Engineer: A phenylalanine in a loop, followed closely by a pair of glycines, marks this site on ribose-5-phosphate isomerase B from Mycoplasmatota.

The target is: MNNKTVYITSDHAGYDRKIEIAKELEKEGYKVILEGAKNGTDSVSYSEIGIDFTKKFLKDKNENNLYVALCGSGIGISIALNRFKKIRCARVTSEEEARLAKLHNNANILCFGGRLVTTEDALKMFHIWENTTFEGGRHIKRIETLETVGEK

The starting design, a 72-residue helical minibinder, is: SLEEQIRNVRSNIANYESNAREAYRKLRAARRAGDKDSIKYFGKRYRRLLRQAREARRQLRRLLRRARRAAQ

Structure prediction before any mutation:
Amino acid sequence: MNNKTVYITSDHAGYDRKIEIAKELEKEGYKVILEGAKNGTDSVSYSEIGIDFTKKFLKDKNENNLYVALCGSGIGISIALNRFKKIRCARVTSEEEARLAKLHNNANILCFGGRLVTTEDALKMFHIWENTTFEGGRHIKRIETLETVGEK
Amino acid sequence: SLEEQIRNVRSNIANYESNAREAYRKLRAARRAGDKDSIKYFGKRYRRLLRQAREARRQLRRLLRRARRAAQ
């Protein structure tokens, strides 16, 4: 039984992809919590969306929960999220990138460009990221260094 | 609902315990390799996940008692 909770946010440009991903994840047994834009037409700032999503992430004590973010290209929202020292948001476009996002970087938010990936590919990348285990080793000190800078 | 809360807590326990087993495997491997950074990281993660599992199991016991009372 897969009862994991997935939080998914987007601006308006990522909205349609967010909804499609959410529907497929619900079919797979995830509980999905939608954040950010409420439709694909009313403009909302990916910067404000990213800040709000970070607040949710930092308050969440349940380590089982999974966090996904989208905008049109994924670039803007990933920049916004990565300003925070405890966020490691990985914008990915391939299965190998999704694997390395977790394996080497312990990415804690996965990010897509809603206009740039298909729903099918986003789901594949999501599952690879979810099911890959952080390698540890030499990457631990690199992550610790990143956590010395940025917003708290 | 009480039933939904019980299902969610059972799922959280299973995930915490599975992740704790994985962290323990990594900790054992780190000890064999003498990798001090990994020992510290996976050791801390293992202990945290065990604590979270214990807290969730206490919550489950409380929910199960409530469910029994509601059925009387």

Analyst: That design is the reference until a variant scores above it. Every structure and outcome here is a computed prediction, with no laboratory measurement behind it.

Engineer: What do Ser11Tyr and Arg48Val do to the binder?

Analyst: They are predicted to weaken binding greatly. In the reference, Ser11 rests against target Asn3 and Arg48 forms a salt bridge with target Glu63. The variant cannot be placed reliably, but tyrosine may crowd its neighbor, and valine cannot pair with a charge.

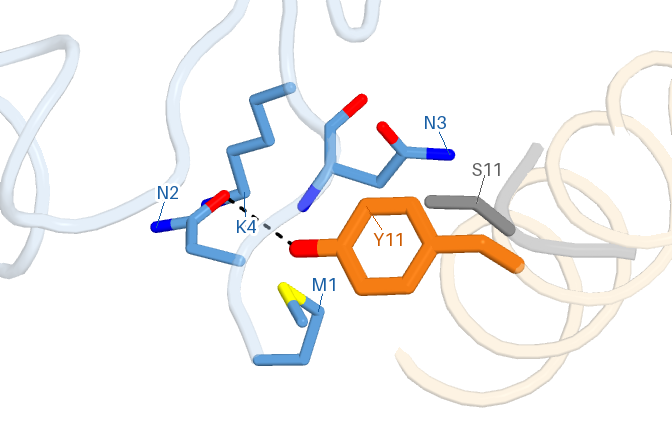
Ser11Tyr near target Met1, Asn2, Asn3 and Lys4, with the old side chain gray, the new one orange and target residues blue. Only one of the repeated predictions is pictured each time, with dashes for its possible hydrogen bonds; only those that persist from model to model count as bonds in the text.

Engineer: And Asn12Trp, Asp37Arg and Gln52Asn?

Analyst: That variant scores far below the reference, with no dependable placement. Tryptophan probably disrupts Asn12's hydrogen bonds to target Asn62 and Asn64, while arginine may repel target Lys141, Asp37's salt-bridge partner. The effect of shortening Gln52 cannot be separated out.

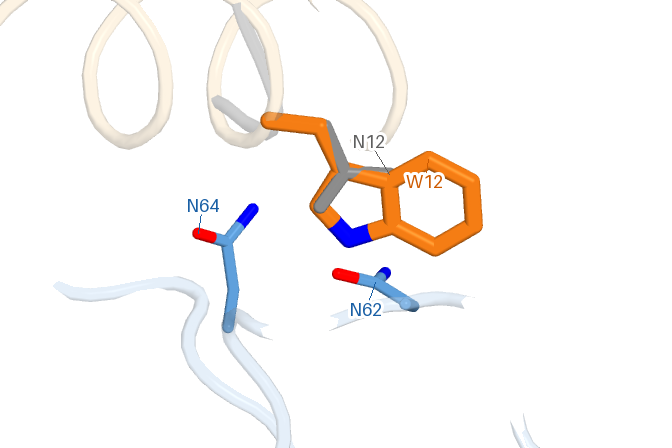
Asn12Trp, overlaid on the earlier design's pose, near target Asn62 and Asn64.

Engineer: What about Arg7Ile, Phe42Tyr and Arg48Asp?

Analyst: A much weaker binder is expected, and its position is uncertain. Arg7 only grazes target Asn3, but Phe42 lies against target Gly136, where an added hydroxyl might not fit. Asp48 could repel target Glu63.

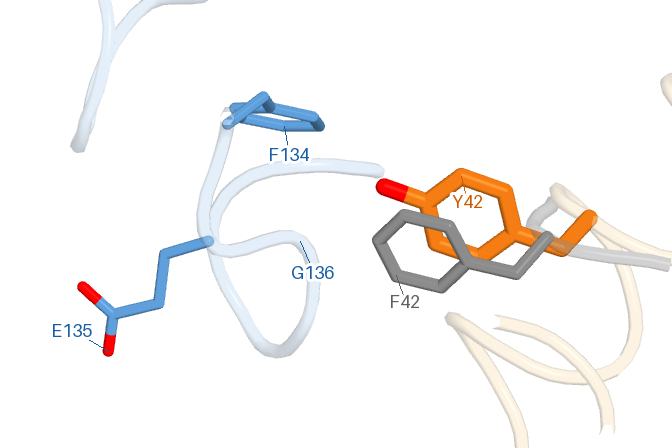
Phe42Tyr beside target Phe134, Glu135 and Gly136.

Engineer: How do Ala14Arg, Asn15Gln and Asn19Lys fare?

Analyst: They score above the reference and are carried forward. Lys19 hydrogen-bonds to target Asn64, which the shorter asparagine hardly reaches. Gln15 stays against target Lys4 and Asn64, and position 14 has no stable contact. Extra reach may help, though no replacement is isolated.

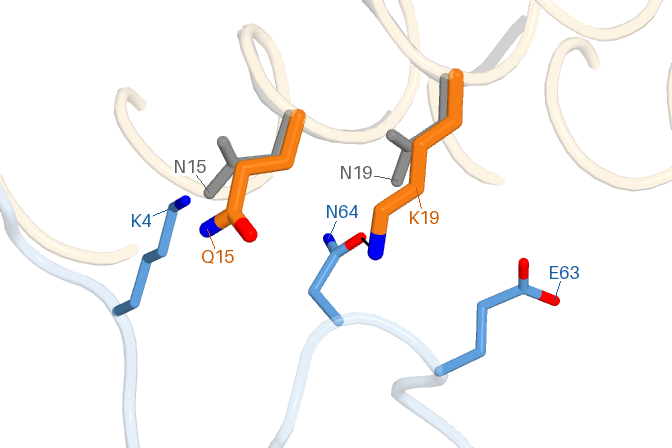
Asn15Gln and Asn19Lys near target Lys4, Glu63 and Asn64.

Engineer: What follows from Ala30Gly and Gln52Asn?

Analyst: They are predicted to strengthen binding, making this variant the reference. Binder position 52 gives up a hydrogen bond to the backbone of target Lys61 and just brushes Glu63, while position 30 makes no lasting contact. These contacts do not explain the gain.

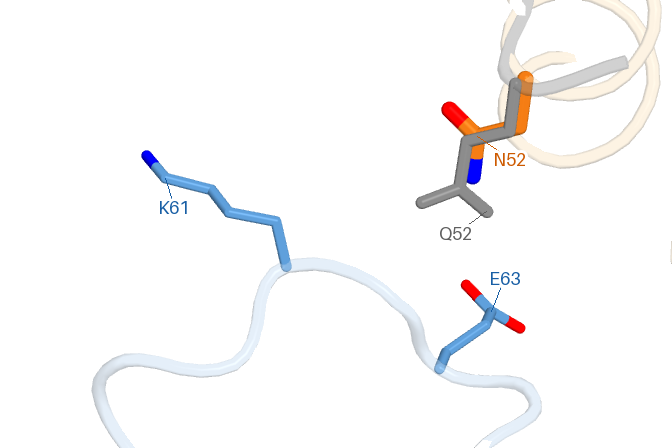
Gln52Asn near target Lys61 and Glu63.

Engineer: And Glu22Val, Lys26Met and Tyr41Trp?

Analyst: The variant scores about level with the reference, which stays. Val22 largely loses contact with target Thr133, and position 26 shifts from that threonine to target Glu135. Trp41 still lies against target Phe134 and Ile140 but lacks tyrosine's hydrogen bond to Asn106. Gains and losses may cancel.

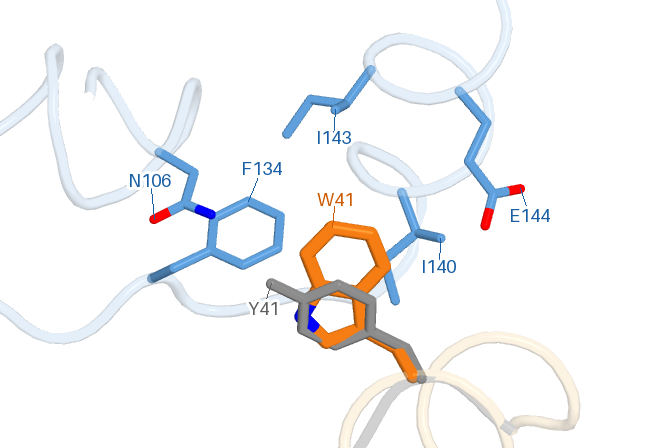
Tyr41Trp among target Asn106, Phe134, Ile140, Ile143 and Glu144.

Engineer: What about Gln15Asn, Lys19Asn and Asn52Gln?

Analyst: These reversions score far below the reference. Gln52 regains the backbone of target Lys61, but binder positions 19 and 12 lose hydrogen bonding to target Asn64, and binder Glu4 loses its salt bridge with target Lys31. The network around Asn64 may be worth more than the recovered bond.

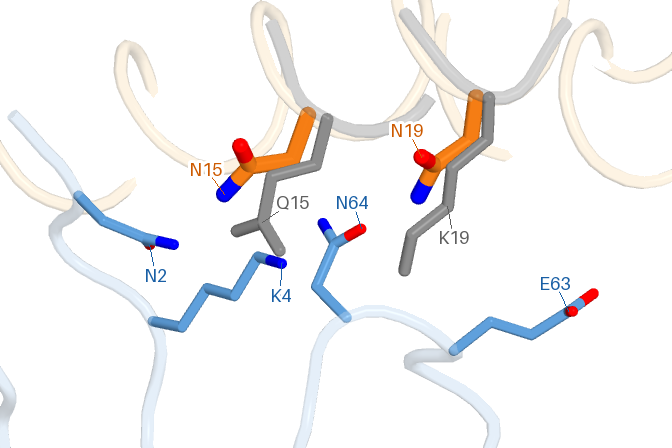
Gln15Asn and Lys19Asn near target Asn2, Lys4, Glu63 and Asn64.

Engineer: How about Asn8Gln, Ser38Thr and Phe42Arg?

Analyst: Binding is predicted to weaken sharply. Gln8 hydrogen-bonds to the target backbone at Asn3, and Arg42 does so at Phe134 and Glu135. However, Ser38's bond to the backbone of target Gly137 disappears, as does the ring against Gly136. The new polar contacts apparently cannot replace that close fit.

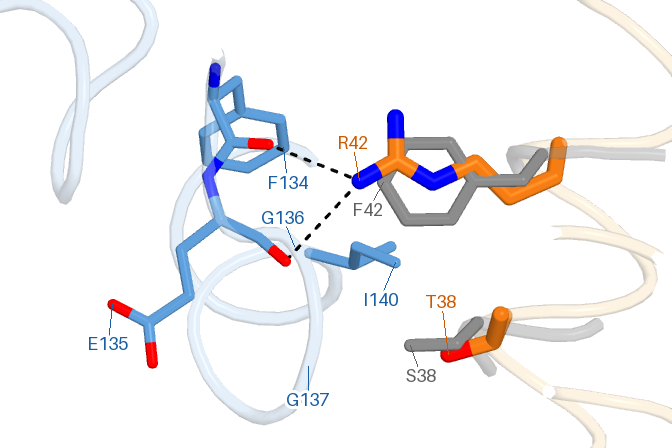
Phe42Arg and Ser38Thr beside target Phe134, Glu135, Gly136, Gly137 and Ile140.

Engineer: What do Lys26Met, Ala33Lys and Tyr41Trp give?

Analyst: This is expected to be a stronger binder and becomes the reference. Met26 spans target Thr133 and Glu135, Trp41 covers target Phe134 and Ile140, and binder Glu22 gains a hydrogen bond to Thr133. Keeping Glu22 may explain the advantage over the Glu22Val variant, although Lys33, which has no stable contact, also differs.

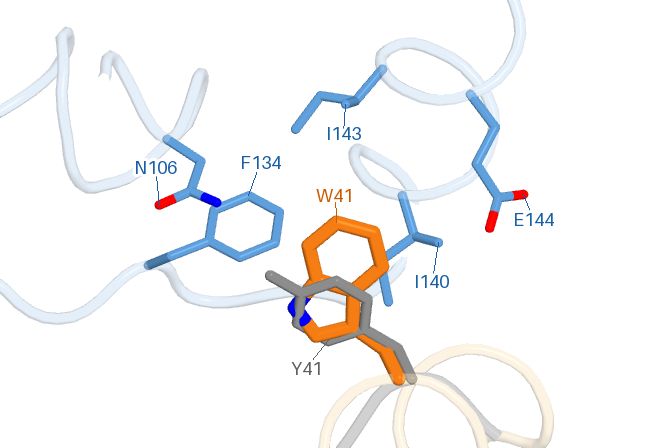
Tyr41Trp with target Asn106, Phe134, Ile140, Ile143 and Glu144.

Engineer: And Asn12Asp, Gln15Asn and Trp41Phe?

Analyst: The variant scores below the reference. The replaced positions keep their partners, so the contacts explain little, though binder Ser11 loses its bond to the backbone of target Asn2. The smaller ring may cover target Phe134 and Ile140 less fully.

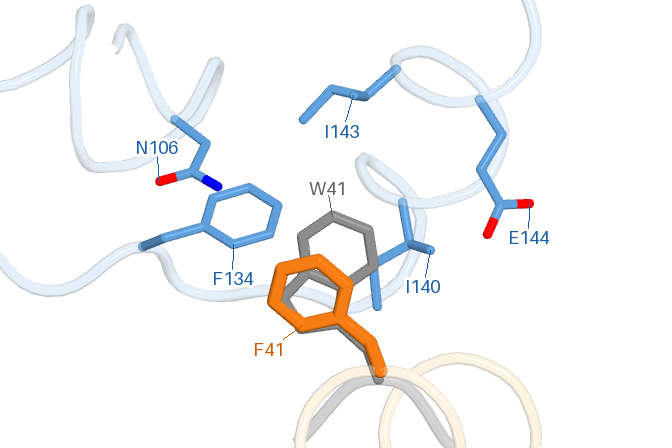
Trp41Phe among target Asn106, Phe134, Ile140, Ile143 and Glu144.

Engineer: What happens with Lys19Leu and Met26Lys?

Analyst: They are predicted to weaken binding greatly, leaving no trustworthy pose. Leucine cannot supply Lys19's hydrogen bond to target Asn64, and the methionine against target Thr133 and Glu135 is gone. Earlier references tolerate Lys26, which points toward Leu19 without proving it responsible.

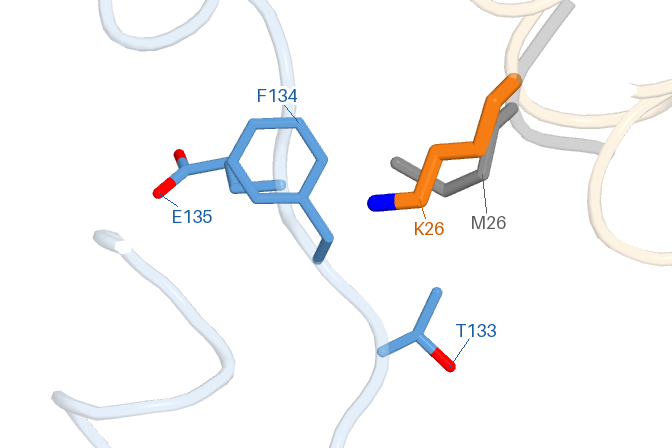
Met26Lys beside target Thr133, Phe134 and Glu135.

Engineer: How do Asn12Ser, Gln15His and Leu49Tyr compare?

Analyst: They score far below the reference, and the placement is unresolved. Serine may be too short to bridge target Asn62 and Asn64. The new rings may fit poorly where Gln15 meets target Lys4 and Leu49 meets target Glu63.

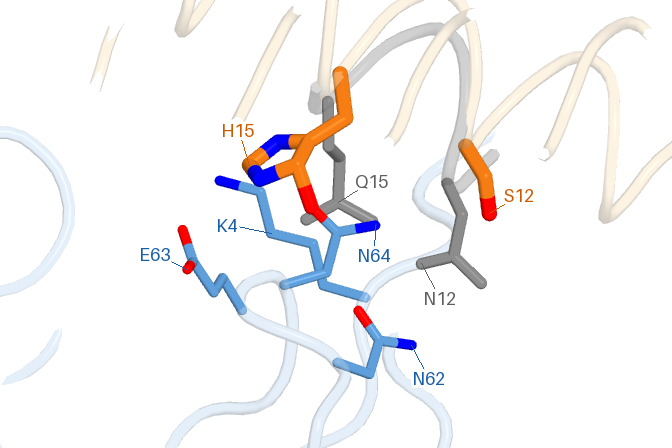
Gln15His and Asn12Ser near target Lys4, Asn62, Glu63 and Asn64.

Engineer: What about Asn12Leu, Glu22Tyr and Met26Leu?

Analyst: This is expected to be a much weaker binder, with no reliable arrangement. Leu12's side chain cannot hydrogen-bond to target Asn62 or Asn64, and the other replacements may disturb the fit around target Thr133.

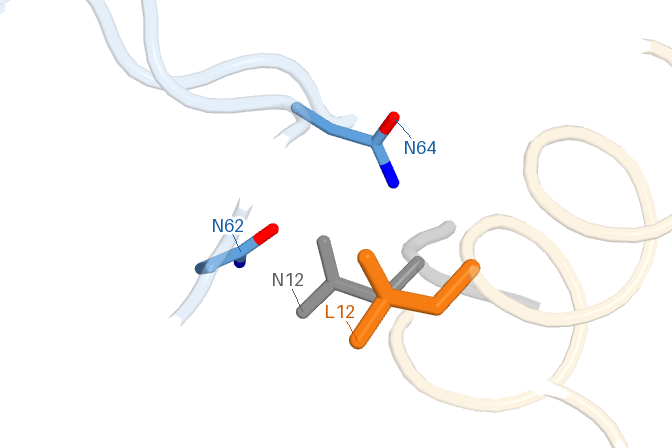
Asn12Leu near target Asn62 and Asn64.

Engineer: And Gln15Thr with Met26Leu?

Analyst: That pair scores below the reference. Thr15 keeps target Asn64 but loses Lys4, while Leu26 only skims target Thr133 and Phe134. Shorter, branched side chains seem to lack the reach of glutamine and methionine.

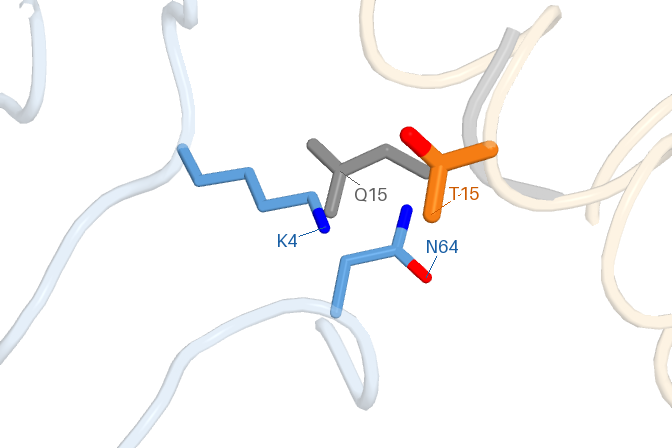
Gln15Thr near target Lys4 and Asn64.

Engineer: What do Ser11Val, Asp37Leu and Phe42Gln do?

Analyst: Predicted binding weakens greatly, and no pose is convincing. Valine lacks the hydroxyl that Ser11 offers the target backbone at Asn2 and Asn3. Leucine cannot form a salt bridge with target Lys141, and glutamine removes the ring along target Phe134 to Gly136. Any of these could contribute.

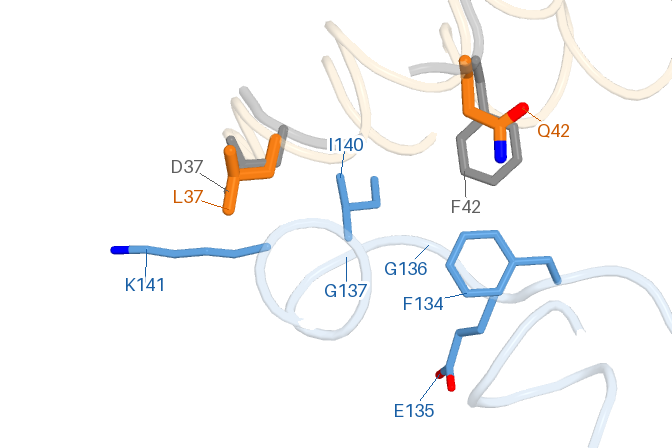
Asp37Leu and Phe42Gln beside target Phe134 to Gly137, Ile140 and Lys141.

Engineer: How about Asp37Glu and Phe42Val?

Analyst: The variant scores far below the reference and cannot be positioned with confidence. Glutamate keeps Asp37's charge, but its length may not suit target Ile140 and Lys141. Valine probably covers less of the target loop than Phe42 does.

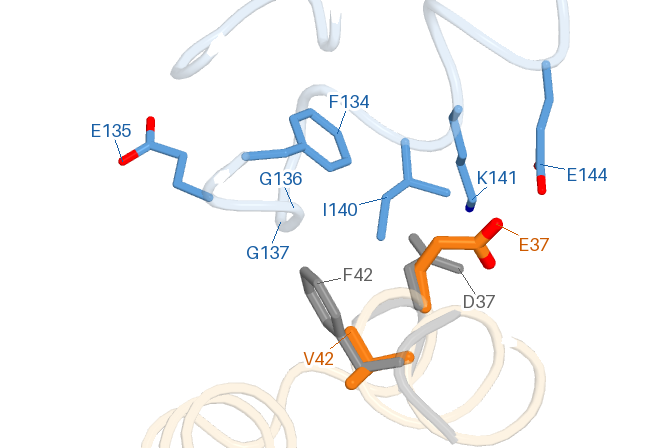
Phe42Val and Asp37Glu, overlaid on the earlier design's pose, near target Phe134 to Gly137, Ile140, Lys141 and Glu144.

Engineer: Which design is best overall?

Analyst: The one carrying Ala14Arg, Asn15Gln, Asn19Lys, Lys26Met, Ala30Gly, Ala33Lys, Tyr41Trp and Gln52Asn. It scores far above the start, and its interface is confidently predicted.

Its sequence is: SLEEQIRNVRSNIRQYESKAREAYRMLRAGRRKGDKDSIKWFGKRYRRLLRNAREARRQLRRLLRRARRAAQ

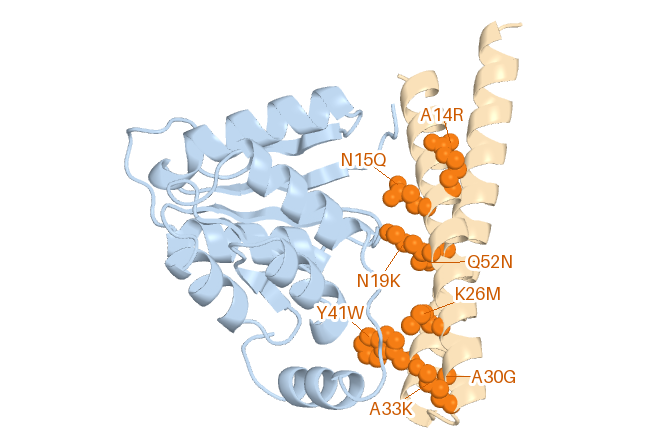
The whole final complex, with the target pale blue, the binder pale orange and side chains that differ from the start as orange spheres.

Engineer: So what does this target want from a binder?

Analyst: On the binder's first helix, the predictions favor polar side chains of suitable length: a small Ser11 at the target's N-terminal backbone, and Asn12, Gln15, Tyr16 and Lys19 around target Asn64. Binder Glu22 and a flexible Met26 meet target Thr133.

On the second helix, they favor aromatic Trp41 and Phe42 around target Phe134, a small Ser38 at target Gly137, and a short, acidic Asp37 at target Lys141. Binder Arg45 and Arg48 complement the charge of target Glu63, which binder Leu49 and Asn52 also contact.

Because the replacements come in groups, individual preferences remain inferences. Still, the predictions favor avoiding changes at binder Asn12, Asp37 and Phe42, shorter side chains at 15 and 19, and loss of the positive charge at 48.